Biochemist: The target is a coiled-coil domain-containing protein from Borreliella burgdorferi: MEIEKNQSEIEKNQSEIEKNQSEIEKNQSEIEKNQSEIVKKQSEIVKKQTKLKRKQLKIELEKKQLELKKIIEKQLHQLEIEFTRVCLLYEAVHYLNLKLNNYSQKKLLKFYNEILEKNNQNSCDLQTMKKYLDILEKTKTIVKLSFKNKPTYMIYYKINYPFKGFSSTLQDYYLLISDKLKQQLEQNDPTTI

The starting minibinder is: SRSIEEFFLLLTPSEMAEAFVEVGVRVGAEGLDPTLEEFMEMVRQAMARILAEKLAAEEEEGQ

The predicted pose of the binder on its target:
């Protein structure tokens, strides 16, 4: 009786040990599965983060190139305005010289503004016209003459180079260069590193 | 050497206009008939000279 009871208790304990080992093995398998799923999800997160970072860098580069393009286009527009106004001043001097052999800067300004209006340009003040005259003088396109026998306010801008169609020829070259530069700006897409 | 686009960032519109007028006067005075590419290079060179003069003037004032 006592020996049979001890033998039955040993067998019961062995059965409990085997059950616990089976539960441990099952739990270990679940842990390994969960760890594998975590590693897979971490890899997917890293992949998504890398892709998002590349996309952000591309957007930032595109934004910088667009800003540079806008700055250059604004400068081209201002250059076109200034260049056109300088060329029209040359023409104003040429045509005024056909009518008069001396004049005041005020007379030249009045005539220049008539030409600007004809060409859909805003009027110009005396200081701005003097800036454009300085460009024409620095380039030796015109030469300012003073007369000993006339009042000091009487001047004449001699045309040093009688270029037939000067302003229209120069505008044609400018437009071709401007169009080429605009095309080059459009072709400058962001690059991926 | 700088491109024309780079000079648009460094020169004022008036300084760039001066470059175009300078080249136009030279073309007329010398009886040249440049291609577009030749004229564009002449303008670029004129812009380079104007920028060099501007930078030299700034250095002299900084002394």
């Amino acid at each position: 009786m006592e020996i049979e009871k001890n033998q039955s208790e040993i067998e019961k304990n062995q059965s409990e040990i085997e059950k616990n080992q089976s539960e441990i093995e099952k739990n270990q398998s679940e842990i390994e599965k969960n760890q594998s799923e975590i590693v897979k999800k971490q890899s997917e997160i890293v992949k998504k983060q890398t892709k998002l970072k590349r996309k952000q860098l591309k957007i930032e580069l595109e934004k910088k190139q667009l800003e540079l393009k806008k700055i250059i286009e604004k400068q081209l527009h201002q250059l076109e305005i200034e260049f056109t106004r300088v060329c029209l001043l040359y023409e104003a001097v040429h045509y005024l010289n056909l009518k008069l052999n001396n004049y005041s800067q005020k007379k030249l300004l009045k005539f220049y503004n008539e030409i600007l209006e004809k060409n859909n340009q805003n009027s110009c003040d005396l200081q701005t016209m003097k800036k454009y005259l300085d460009i024409l003088e620095k380039t030796k396109t015109i030469v300012k003459l003073s007369f000993k026998n006339k009042p000091t306010y009487m001047i004449y801008y001699k045309i040093n180079y009688p270029f037939k169609g000067f302003s229209s020829t120069l505008q044609d070259y400018y437009l071709l260069i401007s169009d080429k530069l605009k095309q080059q700006l459009e072709q400058n897409d962001p690059t991926t590193i | 050497s700088r491109s024309i686009e780079e000079f648009f960032l460094l020169l004022t519109p008036s300084e760039m206009a001066e470059a175009f007028v300078e080249v136009g006067v030279r073309v007329g005075a010398e009886g040249l008939d440049p291609t577009l590419e030749e004229f564009m290079e002449m303008v670029r060179q004129a812009m380079a000279r104007i920028l060099a003069e501007k930078l030299a003037a700034e250095e002299e004032e900084g002394q």

Structural biologist: All structures and binding effects here are predictions, so experiments might show something different.

Biochemist: Does the variant with Phe8Arg, Ser14Lys, Val21Asp and Glu22Asp bind more tightly than the starting design?

Structural biologist: No, it is predicted to bind far less tightly. Originally, binder Phe8 lies against target Ile72, Leu76, Leu79 and Leu181, Val21 meets target Phe83, Ile135 and Thr139, and Ser14 hydrogen-bonds to target Glu82 and Lys131. The variant cannot be placed reliably. Charges on greasy surfaces are a plausible cause, though no mutation is isolated.

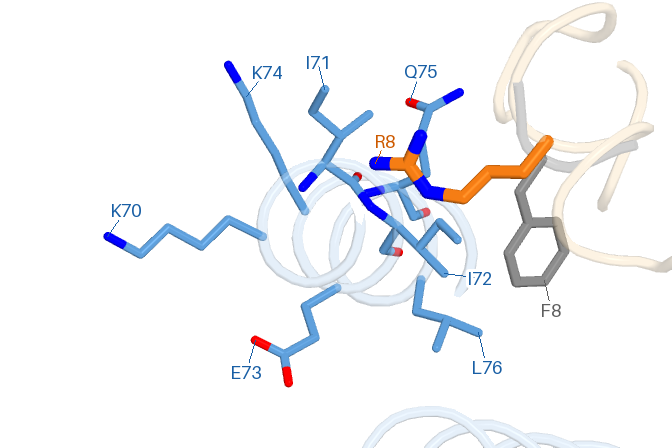
Phe8Arg overlaid on the earlier pose near target Ile72, Gln75 and Leu76, with the old side chain gray, the new one orange and target residues blue. Here and below, any dashes link polar atoms that lie close in one sampled model; the discussion ignores those that don't recur across predictions.

Biochemist: What does Glu18Asn do to target engagement?

Structural biologist: Predicted engagement is much weaker. Binder Glu18 rests against target Ile135 and Lys138, whereas the shorter, neutral asparagine only grazes target Ile135 and Thr139. Reach and charge may both matter. Binder Glu37 also loses its salt bridge to target Lys180.

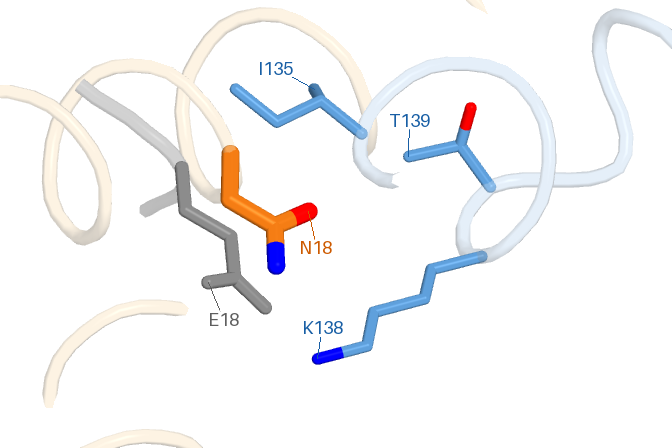
Glu18Asn beside target Ile135, Lys138 and Thr139.

Biochemist: Say Val21Arg goes into the binder. Gain, loss or no real change?

Structural biologist: A large predicted loss, with no dependable bound arrangement. The valine, on the second helix, fits against target Phe83, Ile135 and Thr139, a mostly nonpolar patch that probably cannot accommodate a long, charged side chain.

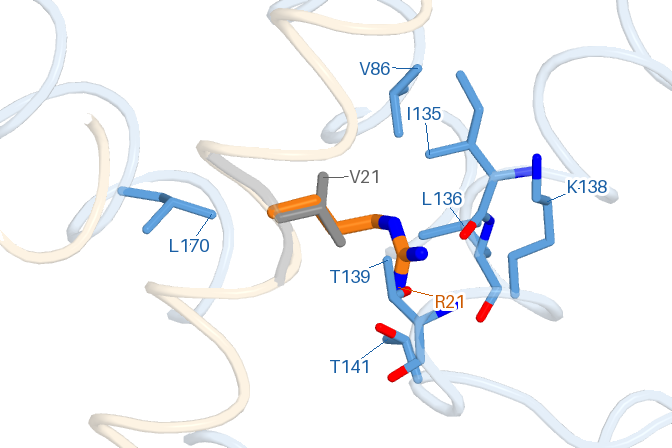
Val21Arg overlaid on the earlier pose near target Ile135, Leu136 and Thr139.

Biochemist: Where does Ile4Ser stand relative to the running best?

Structural biologist: About level in predicted binding. The first-helix isoleucine touches target Leu181 and serine makes no lasting contact, so that interaction seems dispensable. The starting design stays.

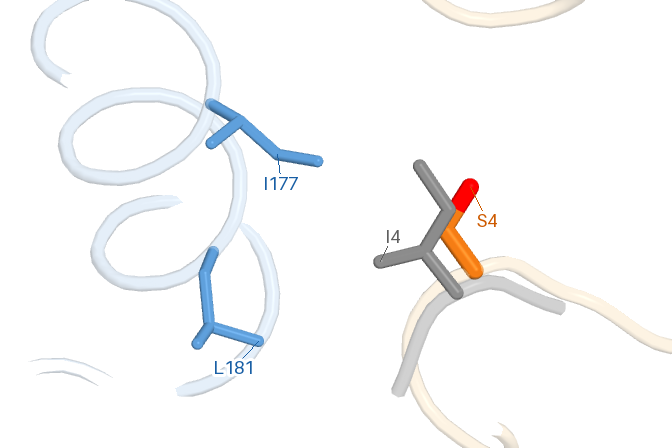
Ile4Ser with target Ile177 and Leu181.

Biochemist: Could Leu9Ala, Val21Trp, Gly24Ile and Met40Gln give a tighter hold?

Structural biologist: No, the modelled hold is looser. Binder Trp21 reaches further, to target Val86, Leu136 and Phe166 among others, and hydrogen-bonds to target Thr139 and Thr141. Binder Ile24 meets target Phe83 and Leu170, Gln40 keeps methionine's partners, and Ala9 loses target Leu68. The added contacts bring no net benefit, and the culprit is unclear.

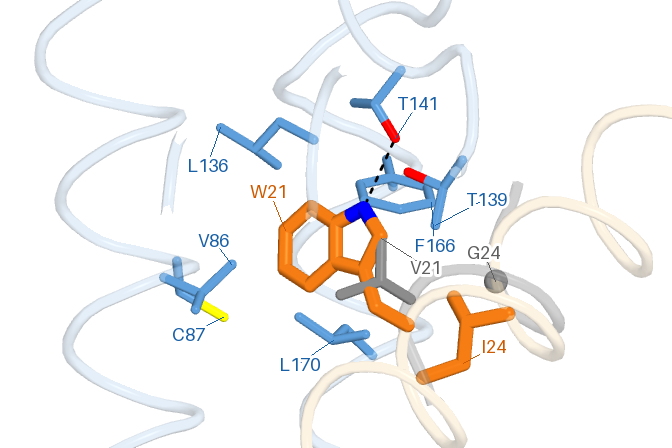
Val21Trp and Gly24Ile among target Val86, Thr139, Thr141 and Leu170.

Biochemist: Does Pro13Thr leave affinity intact?

Structural biologist: No, predicted affinity drops sharply. The proline sits against target Gln78 at the start of the binder's second helix, and the variant finds no convincing placement. The rigid ring may help shape that helix's beginning.

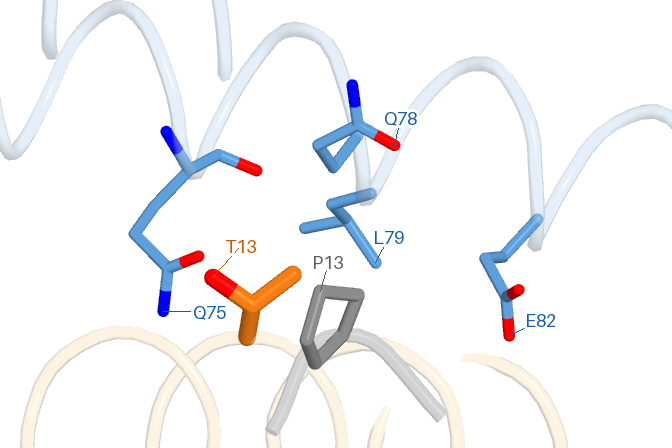
Pro13Thr overlaid on the earlier pose near target Gln75, Gln78 and Glu82.

Biochemist: Does the Met40Glu variant bind more tightly?

Structural biologist: Yes, by prediction, and it becomes the running best. On the third helix, glutamate preserves methionine's contacts with target Ile177 and Lys180 and adds a salt bridge to that lysine, while binder Glu37 loses its own. Position 40 may be the better place for this pairing.

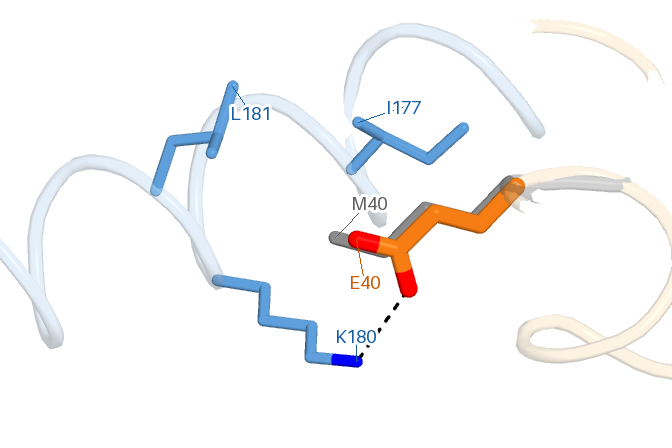
Met40Glu beside target Ile177, Lys180 and Leu181.

Biochemist: Predict the consequence of Ser14Arg, Met16Gln, Glu18Tyr and Phe20Trp for engagement.

Structural biologist: Probably far weaker engagement, and no trustworthy complex emerges. The mutations alter the serine bonded to target Glu82 and Lys131, the methionine on target Gln75 and Leu79, the glutamate on target Ile135, and the phenylalanine among target Leu79, Phe83, Tyr174 and Ile177. Any could be responsible.

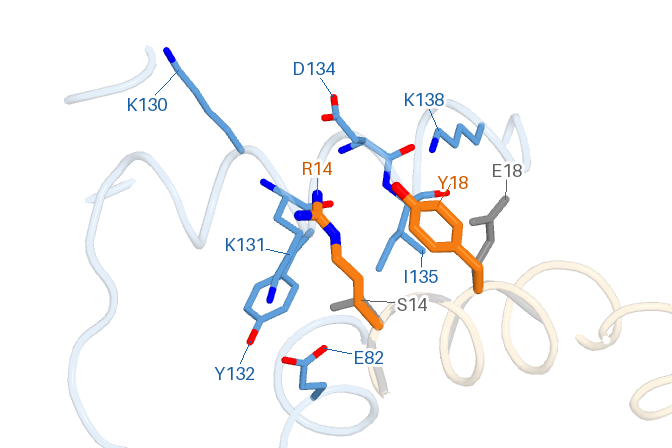
Ser14Arg and Glu18Tyr overlaid on the earlier pose near target Glu82, Lys131 and Ile135.

Biochemist: Suppose the binder takes Glu5Ala, Phe8Leu, Met16Leu and Leu36Asn. Gain, loss or neither?

Structural biologist: A predicted gain, and all four carry forward. Binder Leu8 keeps the backbone hydrogen bond to target Gln75 but gives up phenylalanine's hydrophobic contacts, and Leu16 retains target Leu79. Binder Ala5 and Asn36 now merely brush target Leu181 and Leu176, respectively. A new salt bridge from binder Glu18 to target Lys138 may help, but the thinner packing hardly explains the gain.

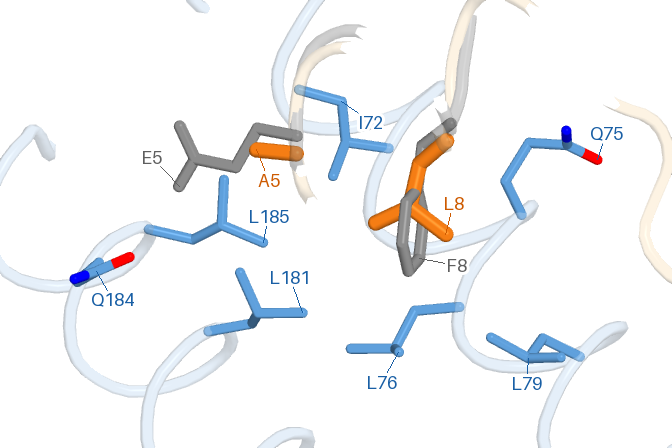
Phe8Leu and Glu5Ala near target Ile72, Gln75 and Leu181.

Biochemist: Where does Leu55Arg stand against the running best?

Structural biologist: Roughly level in computed binding, and it is not kept. Neither side chain makes steady contact with the target from this far end of the third helix.

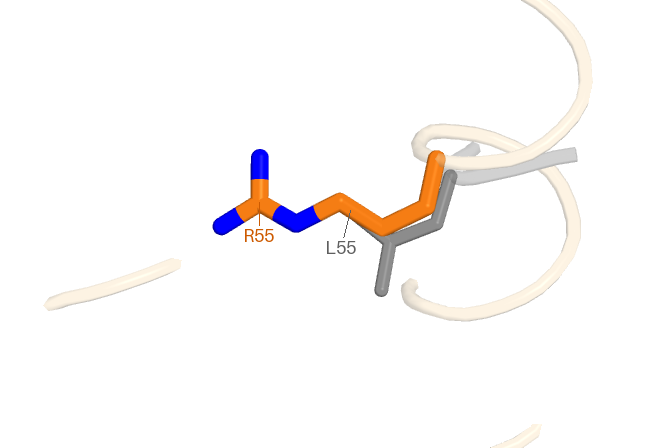
Leu55Arg, with no target residue close enough to draw.

Biochemist: Could Ala29Arg together with Leu55Arg tighten the hold?

Structural biologist: No, the expected hold stays similar, so the pair is not adopted. Binder Arg29 touches target Tyr161 as alanine does, and binder Arg55 remains outside the interface.

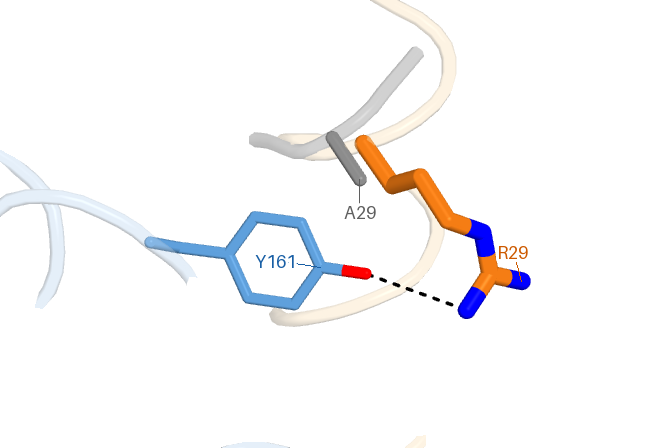
Ala29Arg with target Tyr161.

Biochemist: Is affinity intact with Phe39Asp?

Structural biologist: No, computed affinity falls steeply. The third-helix phenylalanine lies against target Leu170, Tyr173 and Ile177, while aspartate holds none of them. Contacts also shift along the binder's second helix. A small, charged group seems a poor substitute on this hydrophobic surface.

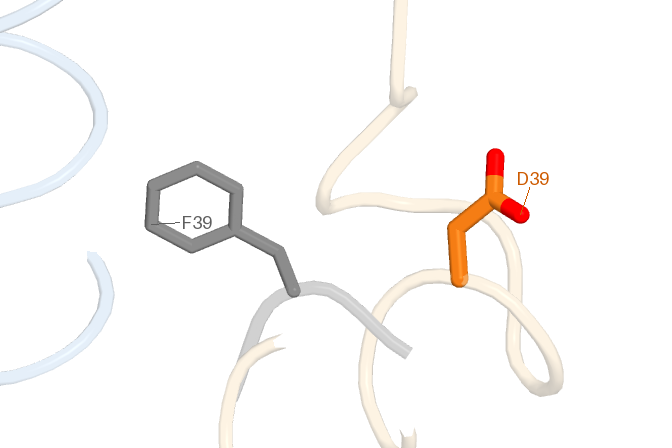
Phe39Asp, with the old binder overlaid on the new pose and no target residue close enough to draw.

Biochemist: Do Ala17Val, Phe20Tyr, Glu22Asp and Val43Ala make binding tighter?

Structural biologist: No, predicted binding is weaker. Binder Val17 adds target Glu82, Val86 and Ile135 as partners, but binder positions 20, 40 and 43 all lose target Ile177, and Glu18 loses target Ile135. Position 22 still skims target Thr139. The larger side chains may unsettle the fit, though their effects cannot be separated.

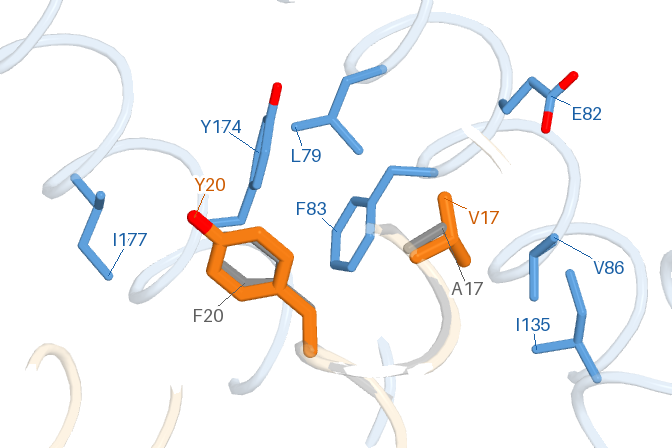
Phe20Tyr and Ala17Val among target Phe83, Val86, Tyr174 and Ile177.

Biochemist: What follows for engagement from Val23Ala and Ala29Arg?

Structural biologist: Stronger predicted engagement, making this the running best. Binder position 23 has no stable target contact before or after, and position 29 loses target Tyr161. Binder Val27 gains target Phe163, while Val25 and Pro34 lose packing against target Thr141 and Tyr173. The earlier neutral variant containing Arg29 hints that Ala23 matters, perhaps through helix packing, but it is not tested alone.

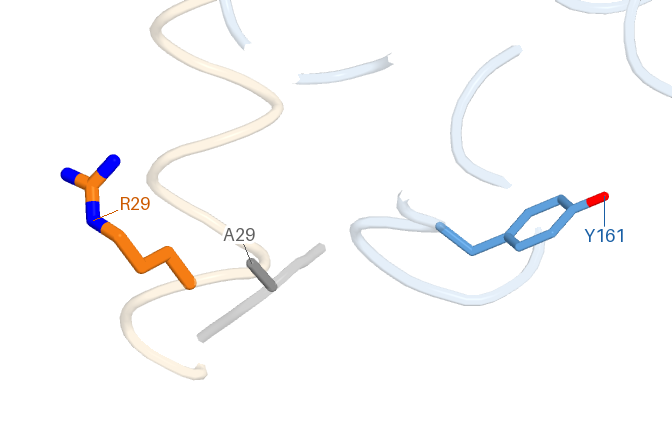
Ala29Arg shown with target Tyr161.

Biochemist: Say Val43Ile is added. Gain, loss or no real change?

Structural biologist: A modelled loss. The valine just reaches target Ile177, but isoleucine, though larger, has no persistent contact. Some contacts form elsewhere, yet binder Val27 leaves target Phe163, and backbone hydrogen bonds from binder Ser14 and Pro34 to target Glu82 and Tyr173 disappear. That suggests an indirect shift.

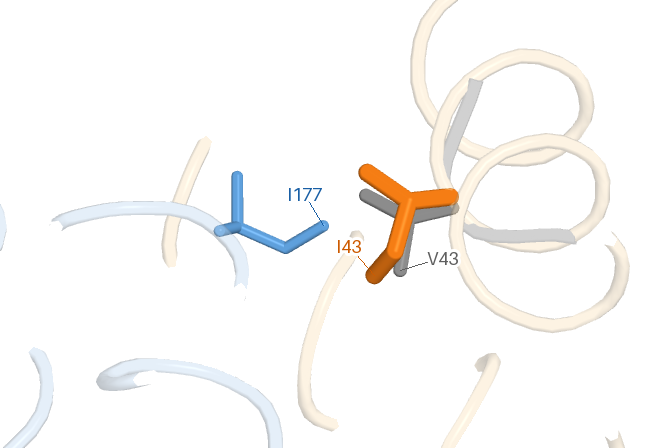
Val43Ile with target Ile177.

Biochemist: How does Pro13Tyr compare with the running best?

Structural biologist: Far behind in predicted binding. Tyrosine keeps proline's contacts with target Gln75, Gln78 and Glu82 and even adds a hydrogen bond to Gln75, so contacts do not explain it. Since threonine also fares badly, proline's backbone constraint is probably what counts.

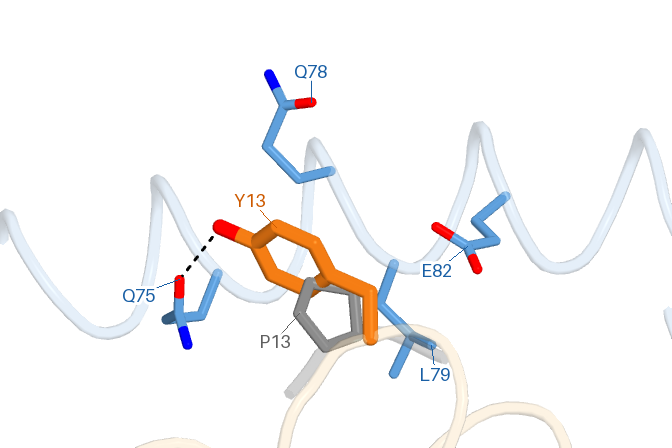
Pro13Tyr beside target Gln75, Gln78 and Glu82.

Biochemist: Could Leu16Met, Ala23Val, Gly28Lys and Glu40Met give a tighter hold?

Structural biologist: No, the predicted hold is much looser. Three mutations restore starting residues. Binder Met40 forfeits the salt bridge to target Lys180, Met16 still meets target Leu79, and Val23 stays off the target. Binder Lys28 settles against target Phe163 and Thr169. Losing the bridge plausibly contributes, given the earlier Met40Glu result.

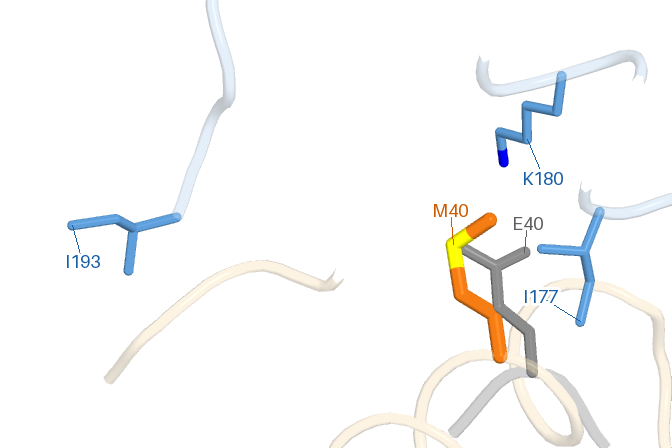
Glu40Met near target Ile177, Lys180 and Ile193.

Biochemist: Do Ala17Glu and Glu40Asn leave affinity intact?

Structural biologist: No, expected affinity drops greatly, and the binder's position becomes uncertain. Glutamate puts bulk and charge where alanine faces target Phe83, and asparagine cannot form a salt bridge with target Lys180. Either or both could matter.

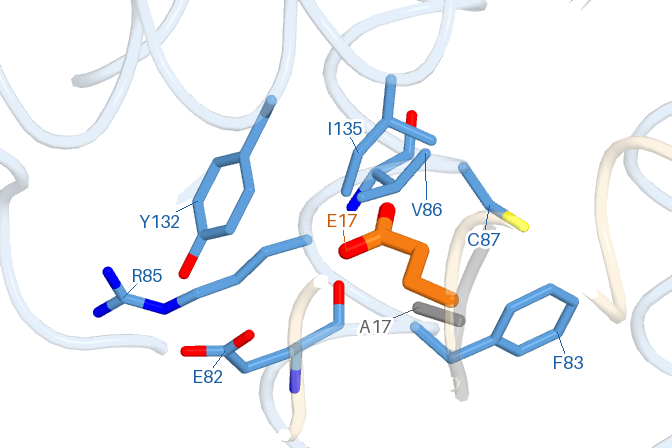
Ala17Glu overlaid on the earlier pose near target Glu82, Phe83 and Val86.

Biochemist: Which design is best overall?

Structural biologist: The one carrying Glu5Ala, Phe8Leu, Met16Leu, Val23Ala, Ala29Arg, Leu36Asn and Met40Glu. It is predicted to bind far better than the start, with a confidently modelled interface.

Its sequence is: SRSIAEFLLLLTPSELAEAFVEAGVRVGREGLDPTNEEFEEMVRQAMARILAEKLAAEEEEGQ

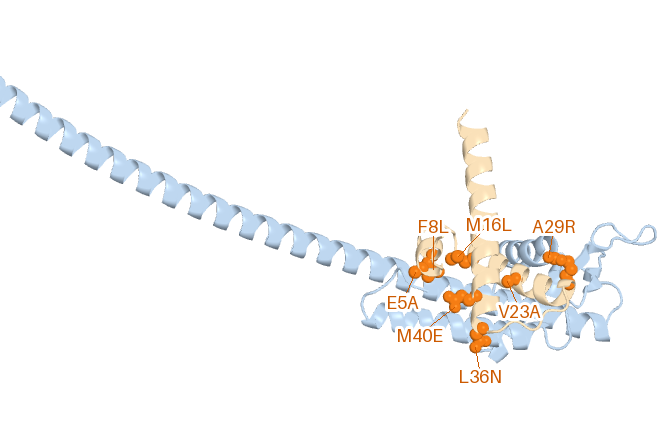
The final complex, with the target pale blue, the binder pale orange and side chains differing from the start as orange spheres.

Biochemist: What does this target want from a binder?

Structural biologist: The predictions favor a hydrophobic center. On the binder, that means Leu16 against target Leu79, small Ala17 against target Phe83, compact Val21 beside target Thr139, and the rings of Phe20 and Phe39 covering target Phe83, Leu170, Tyr173, Tyr174 and Ile177.

Around it, they favor binder Pro13 opening the second helix, Ser14 hydrogen-bonding to target Glu82 and Lys131, Glu18 against target Ile135, and Glu40 pairing with target Lys180. Backbone hydrogen bonds link binder Leu8 and Leu11 to target Gln75, and binder Pro34 to target Tyr173. Single mutations support the choices at binder positions 13, 18, 21, 39 and 40, while 14, 16, 17 and 20 change only in groups.

Binder positions 4 and 55 look tolerant. The predictions argue against replacing Pro13, swapping Glu18 for asparagine, enlarging Val43, or putting charge at binder positions 21, 39 and probably 17.